Side-chain swaps in an antibody Fv against a DUF3269 family protein

The target is a DUF3269 family protein: MGLLDKYELYNSEGKKMFTVIPGKEINTLLGMPHTPFVNQEHKLTDSELRQFKAAHDLKLEEELGMQLSIFDF

The starting Fv, numbered sequentially along each chain: VH: QVQLQESGAGLVKPSETLSLTCGVAGGSIRGYSWSWIRQPPGKGLEWIGEIDYDGSALYNPSLKSRVTISVDTSKSQFSLKLSSVTAADTAVYYCARVSNDISLGRIIDYWGQGTLVTVSS VL: DIQMTQSPSILSASVGDRVTITCRASQSIYDDLAWYQQKPGKAPTLVIYDASILFSGVPSRFSGTESGTEFTLTISSLQPDDFATYYCQQYPRVPYTFGQGTKLEIK

All structures and binding outcomes here are computed predictions, not laboratory measurements.

True or false: swapping VH Ser56 to Gln, VH Leu58 to His and VL Asp31 to Asn loosens binding relative to the starting design, our first baseline?

Prediction: True, by a wide margin. In the baseline, VH Ser56 hydrogen-bonds to target His34, VH Leu58 rests against target Pro33 and His34, and VL Asp31 touches target Leu3. The mutant cannot be placed reliably on the target. A disturbed fit around His34 is plausible, but no single swap can be blamed. The baseline stays.

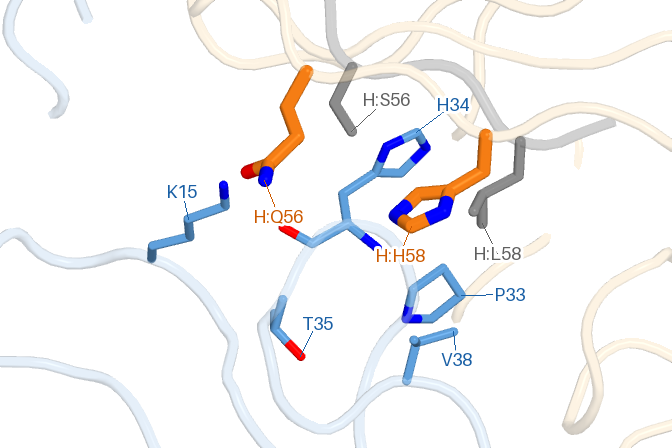
VH Leu58 to His and VH Ser56 to Gln, with old side chains gray, new ones orange, and target residues, including Pro33 and His34, blue. Each close-up shows one of several predicted models, with close polar atoms joined by dashes; the text follows the consensus of the predictions, so the two can differ.

What, in brief, is the binding consequence of VH Leu58 to Phe alone?

Prediction: Greatly reduced binding. Phe keeps the hydrophobic character of the Leu that lies against target Pro33 and His34, yet no dependable binding geometry emerges. This suggests that shape matters here, and that a flat, rigid ring substitutes poorly for a branched side chain. Leu is kept.

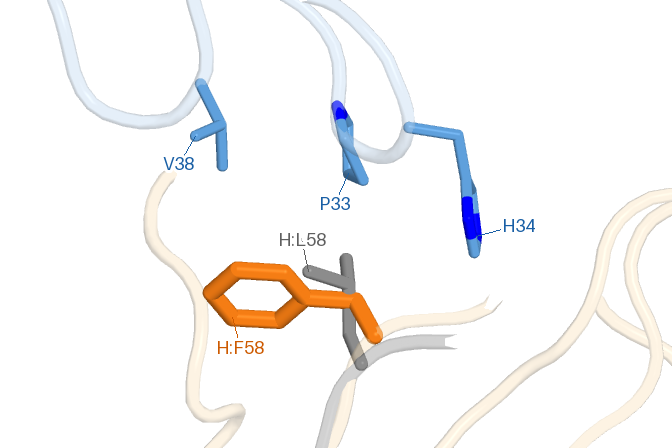
VH Leu58 to Phe beside target Pro33, His34 and Val38.

What do VH Ile102 to Tyr and VL Pro92 to Asn do to the strength of the complex?

Prediction: They weaken it severely. VH Ile102 lies along target Lys6, Tyr7 and Glu8, while VL Pro92 only grazes target Asn39. Tyr may be too bulky, or losing proline may loosen CDR-L3, but the mutant's placement is too uncertain to tell. Both swaps are dropped.

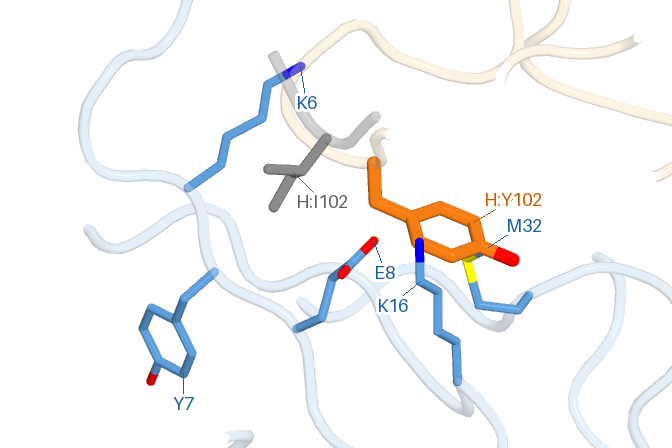
VH Ile102 to Tyr, overlaid on the baseline pose, near target Lys6, Tyr7 and Glu8.

How should a mutant with VH Ala57 to Pro, VH Ile102 to Leu and VL Tyr30 to Glu rank against the baseline?

Prediction: Far below it. VH Pro57 and Leu102 keep their predecessors' contacts, although neighbouring VH Ser56 loses a hydrogen bond to target His34. VL Tyr30 covers target Ile21, Thr28 and Leu30 and hydrogen-bonds to target Glu41; Glu gives this up and brings a negative charge close to Glu41. Repulsion and lost packing probably contribute, though that swap is not tested alone. The baseline stays.

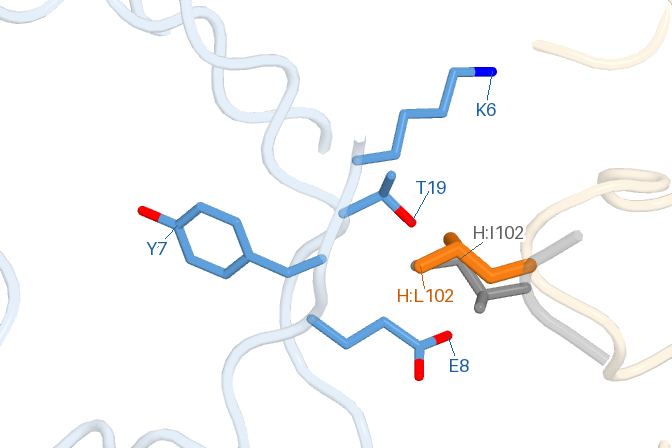
VH Ile102 to Leu beside target Lys6, Tyr7 and Glu8.

If we swap VH Glu50 to Ser, does the binder hold the target any differently?

Prediction: Yes, it holds far less well. VH Glu50 touches target His34 and hydrogen-bonds to it. Ser is uncharged and probably too short to reach the histidine, though the mutant gives no trustworthy complex in which to check. Glu is kept.

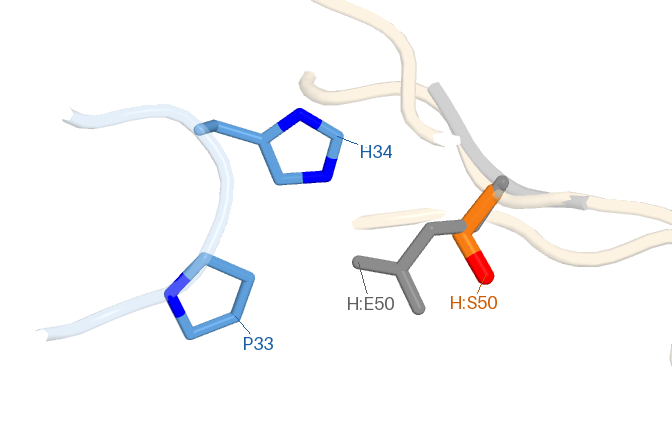
VH Glu50 to Ser, overlaid on the baseline pose, near target Pro33 and His34.

True or false: a mutant with VH Ile51 to Leu, VL Asp50 to Val and VL Tyr96 to Val binds less tightly than the baseline?

Prediction: True, much less tightly. VH Ile51 and VL Tyr96 only brush target His34 and Pro33, respectively, whereas VL Asp50 forms a salt bridge with target Lys6 that Val cannot make. That loss is a natural suspect, but the mutant has no clear docking arrangement, and the other swaps could alter loop support. None is kept.

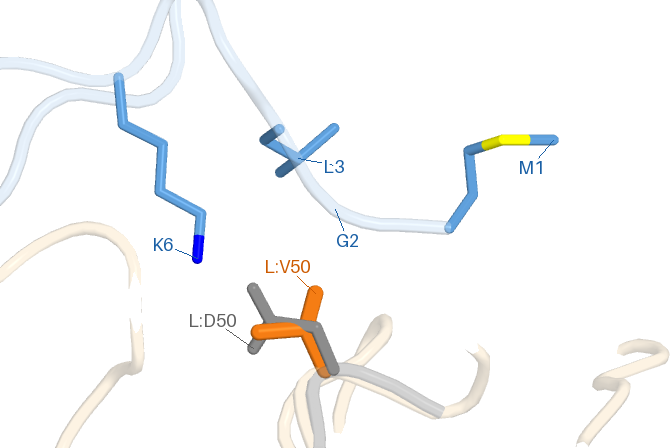
VL Asp50 to Val, overlaid on the baseline pose, near target Leu3 and Lys6.

How would you summarise the effect on binding of VH Asp52 to Leu with VL Tyr96 to Trp?

Prediction: Sharply reduced binding. VH Asp52 pairs with target Lys15 and sits against target His34. Leu removes its charge, while Trp adds bulk at a position bordering target Pro33. Either could be responsible, and the modelled complex is too uncertain to separate them. The baseline stays.

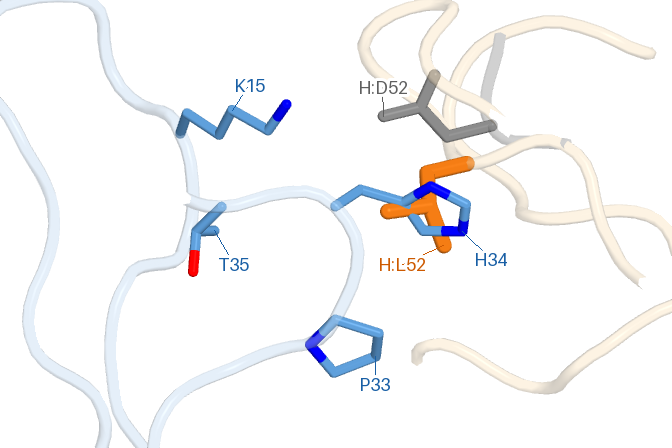
VH Asp52 to Leu, overlaid on the baseline pose, near target Lys15 and His34.

What do VH Ser56 to Asp, VH Ile102 to Thr and VL Val94 to Phe do to the strength of the complex?

Prediction: They weaken it. VH Asp56 preserves the bonds to target His34. VH Thr102 hydrogen-bonds to target Glu8 but leaves Lys6 and Tyr7, and VL Phe94 keeps the backbone bond to target Asn39 but leaves Val38. Links from VH Asp54 to target Lys15 and from VL Arg93 to Asn39 also disappear, while VL Ile53 gains contact with target Leu3. The losses apparently outweigh the gains, and all three swaps are dropped.

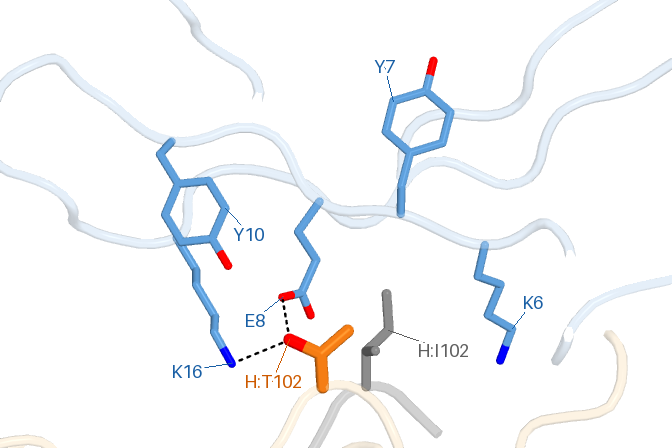
VH Ile102 to Thr beside target Lys6, Tyr7 and Glu8.

Where does a mutant with VH Arg106 to Trp, VL Tyr30 to Asn and VL Ser52 to Thr rank against the baseline?

Prediction: Below it. VH Trp106 meets target Met32 instead of Pro33, and VL position 52 has no stable contact either way. The small VL Asn30 merely skims the surface around target Thr28, Leu30 and Glu41 that Tyr covers. Losing the ring is a likely cost, although its effect is not isolated. The baseline stays.

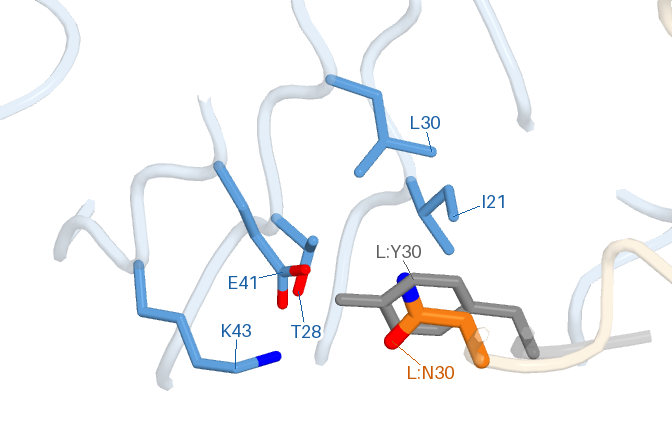
VL Tyr30 to Asn beside target Ile21, Thr28, Leu30 and Glu41.

If we swap VL Val94 to Ile, does the binder's hold change?

Prediction: Not really; it is about the same. Ile keeps the contact with target Val38 and the backbone hydrogen bond to target Asn39, and the longer side chain also reaches target Pro33. The extra contact brings no evident benefit, so the baseline keeps Val.

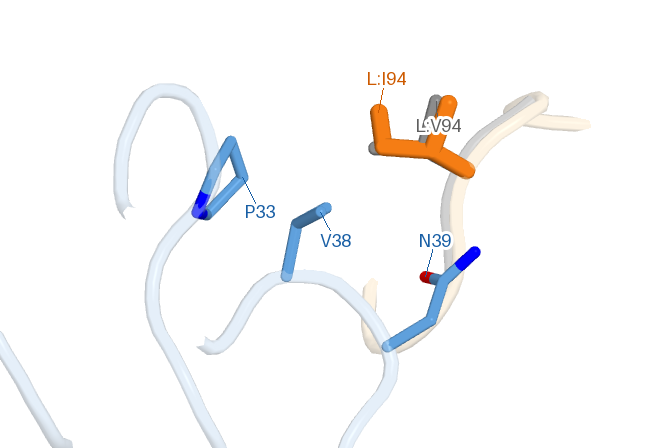
VL Val94 to Ile beside target Pro33, Val38 and Asn39.

True or false: VL Leu54 to Lys makes the binder hold less tightly than the baseline?

Prediction: False; binding is roughly equal. Neither residue makes lasting contact with the target, which probably explains why exchanging a hydrophobic side chain for a charged one matters so little. The swap is not carried forward.

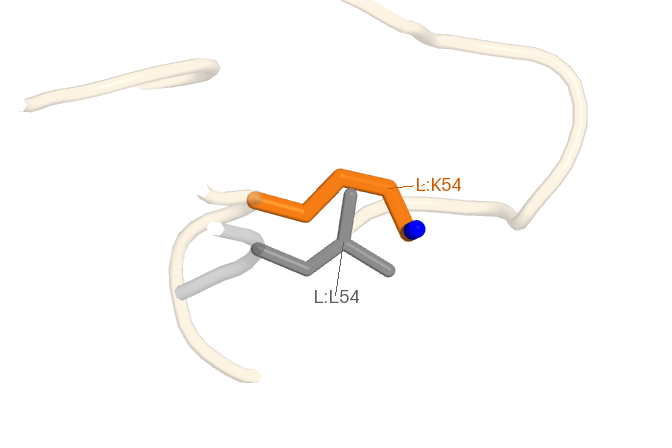
VL Leu54 to Lys, with no target residue near enough to draw.

What, in brief, follows for binding from VH Arg106 to Glu, VL Asp32 to Phe and VL Val94 to Ile?

Prediction: Enhanced binding. VH position 106 leaves target Pro33 for Met32 and, with its charge reversed, forms a salt bridge with target Lys16. VL Phe32 trades a salt bridge with target Lys6 for packing against Lys6, Ile21 and Leu30, whose hydrocarbon surfaces suit a ring. VL Tyr30 gains a hydrogen bond to target Lys43, VL Pro92 and Ile94 reach Pro33, and VH Asp54 loses its bridge to target Lys15. Since VL Ile94 alone changes little, the gain probably involves one or both other swaps. All three enter the baseline.

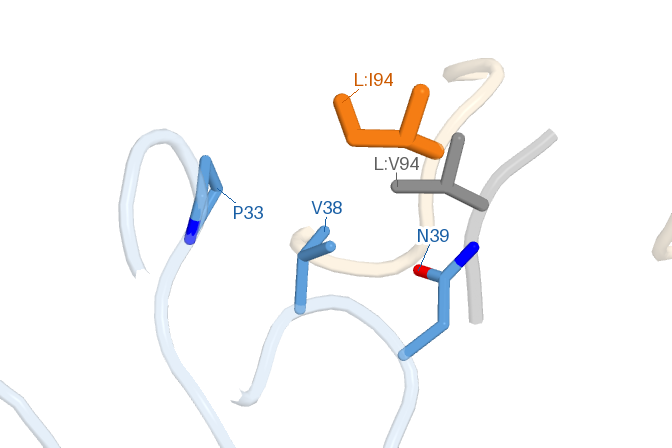
VL Val94 to Ile with target Pro33, Val38 and Asn39.

What does VH Leu104 to Ser do to the strength of the complex?

Prediction: It strengthens it. Leu has no consistent target contact, whereas Ser nestles against target Glu8 and Thr19 and makes a backbone hydrogen bond to Thr19. The binder shifts: VH Ser103 gains a backbone bond to target Lys16, VH Glu106 moves from target Met32 to Pro33, and VL Phe32 reaches Thr19, while VL Tyr30 loses its bond to target Lys43. A small polar residue seems to let CDR-H3 settle more favourably. This mutant becomes the baseline.

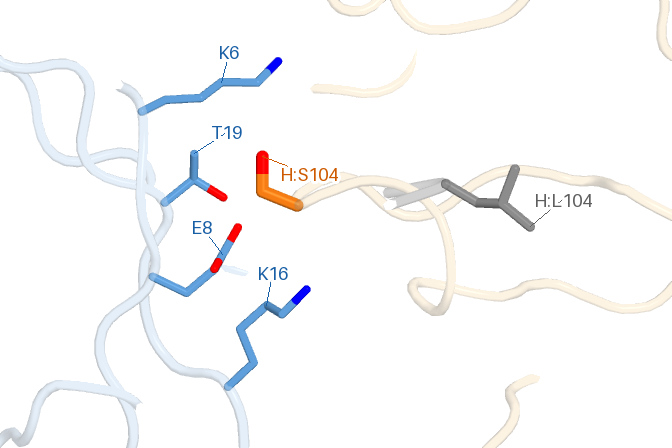
VH Leu104 to Ser, with the old binder overlaid on the new pose, near target Glu8, Lys16 and Thr19.

How should the VL Tyr30 to Trp mutant rank against the baseline?

Prediction: About level with it. Trp covers target Leu3, Ile21, Thr28 and Leu30 as Tyr does, and touches target Glu41 without hydrogen-bonding to it. VL Arg93 gains a salt bridge to Glu41, while the VH Ser103 bond to target Lys16 and the VL Ile94 contact with target Pro33 lapse. Either aromatic residue appears to serve, and Tyr stays.

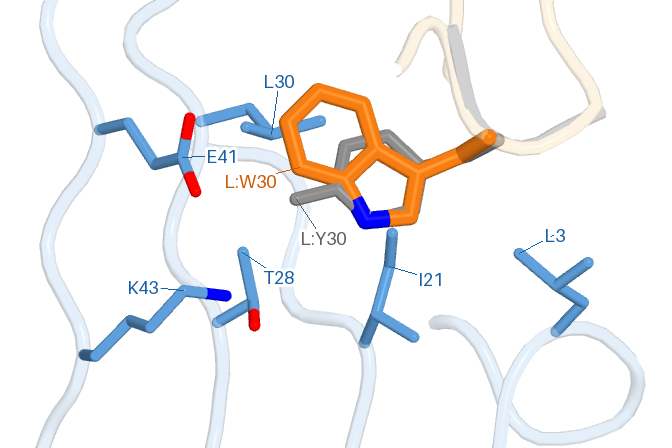
VL Tyr30 to Trp beside target Leu3, Ile21, Thr28, Leu30 and Glu41.

If we swap VH Asn100 to Asp and VL Pro92 to Leu, does the binder hold on any differently?

Prediction: Yes, it holds on better. VH Asn100 simply rests against target Lys16; the similarly sized but negative Asp adds a salt bridge and a backbone hydrogen bond. VL Leu92 makes hydrophobic contact with target Leu30, where Pro only grazes target Asn39. VL Tyr30 bonds to target Lys43 again, and VL Arg93 pairs with target Glu41. Lost are the VH Asp52 bridge to target Lys15, the VH Ser104 backbone bond to target Thr19 and the VL Ile94 contact with target Pro33. Either swap could supply the gain, and both join the baseline.

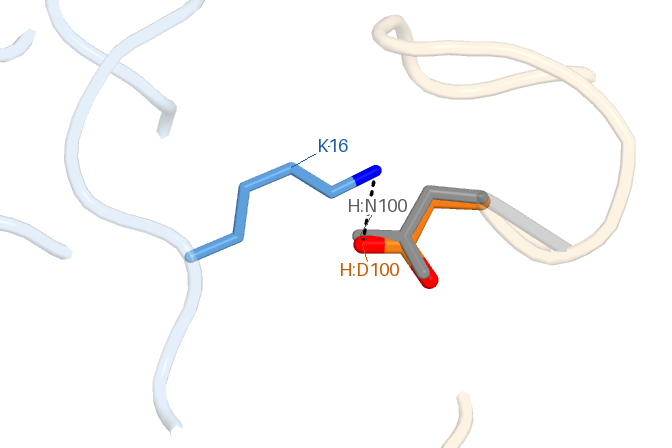
VH Asn100 to Asp beside target Lys16.

True or false: a mutant with VH Leu58 to Tyr and VH Ser104 to Leu binds less tightly than the baseline?

Prediction: True, far less tightly. VH Tyr58 hydrogen-bonds to the backbone of target His34 and reaches Val38, but leaves Pro33. VH Leu104 loses Ser's hydrogen bond to target Glu8, while adding contact with target Lys6 and Tyr7 and a backbone bond to Thr19. VH Ser33 bonds to His34 and VL Ile94 regains Pro33, but VL Asp50 loses its bridge to Lys6. These contacts do not readily explain so large a drop, though it agrees with the earlier single swaps favouring Leu over a ring at VH 58 and Ser over Leu at VH 104. Neither swap is kept.

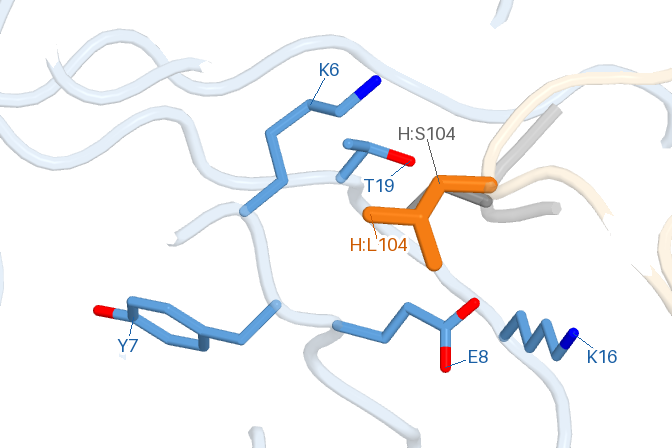
VH Ser104 to Leu beside target Lys6, Tyr7, Glu8 and Thr19.

The best design carries VH Asn100 to Asp, Leu104 to Ser and Arg106 to Glu, with VL Asp32 to Phe, Pro92 to Leu and Val94 to Ile. It is predicted to bind far better than the start, through a confidently modelled interface.

Its sequence: VH: QVQLQESGAGLVKPSETLSLTCGVAGGSIRGYSWSWIRQPPGKGLEWIGEIDYDGSALYNPSLKSRVTISVDTSKSQFSLKLSSVTAADTAVYYCARVSDDISSGEIIDYWGQGTLVTVSS VL: DIQMTQSPSILSASVGDRVTITCRASQSIYDFLAWYQQKPGKAPTLVIYDASILFSGVPSRFSGTESGTEFTLTISSLQPDDFATYYCQQYLRIPYTFGQGTKLEIK

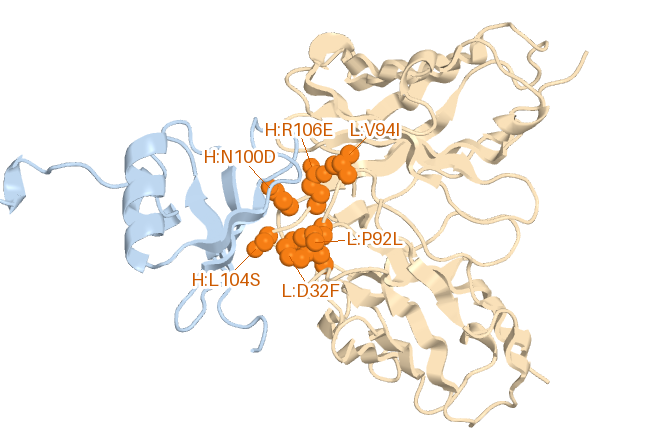
The final complex, with the target pale blue, the binder pale orange and side chains that differ from the start as orange spheres.

The predictions favour a binder that surrounds target His34 with acidic VH Glu50 and Asp52, small polar VH Ser56 and aliphatic VH Leu58. In CDR-H3 they favour Ser at VH 104, against target Glu8 and Thr19, the only gain traced to a single swap. Acids at VH 100 and 106 accompany the other gains; in the final model Asp100 pairs with target Lys16 and Glu106 lies against target Pro33.

For the target patch around Ile21 and Leu30, the predictions favour an aromatic residue at VL 30, supported by hydrophobic VL Phe32 and Leu92. Complementary charges border it: VL Asp31 and Asp50 meet target Lys6, and VL Arg93 meets target Glu41. Val or Ile serves at VL 94, beside target Asn39. The predictions disfavour a ring at VH 58, shortening VH Glu50 to Ser and placing Leu at VH 104. Less certainly, because the swaps occur only in combination, they also disfavour removing the ring at VL 30 or the acid at VH 52 or VL 50.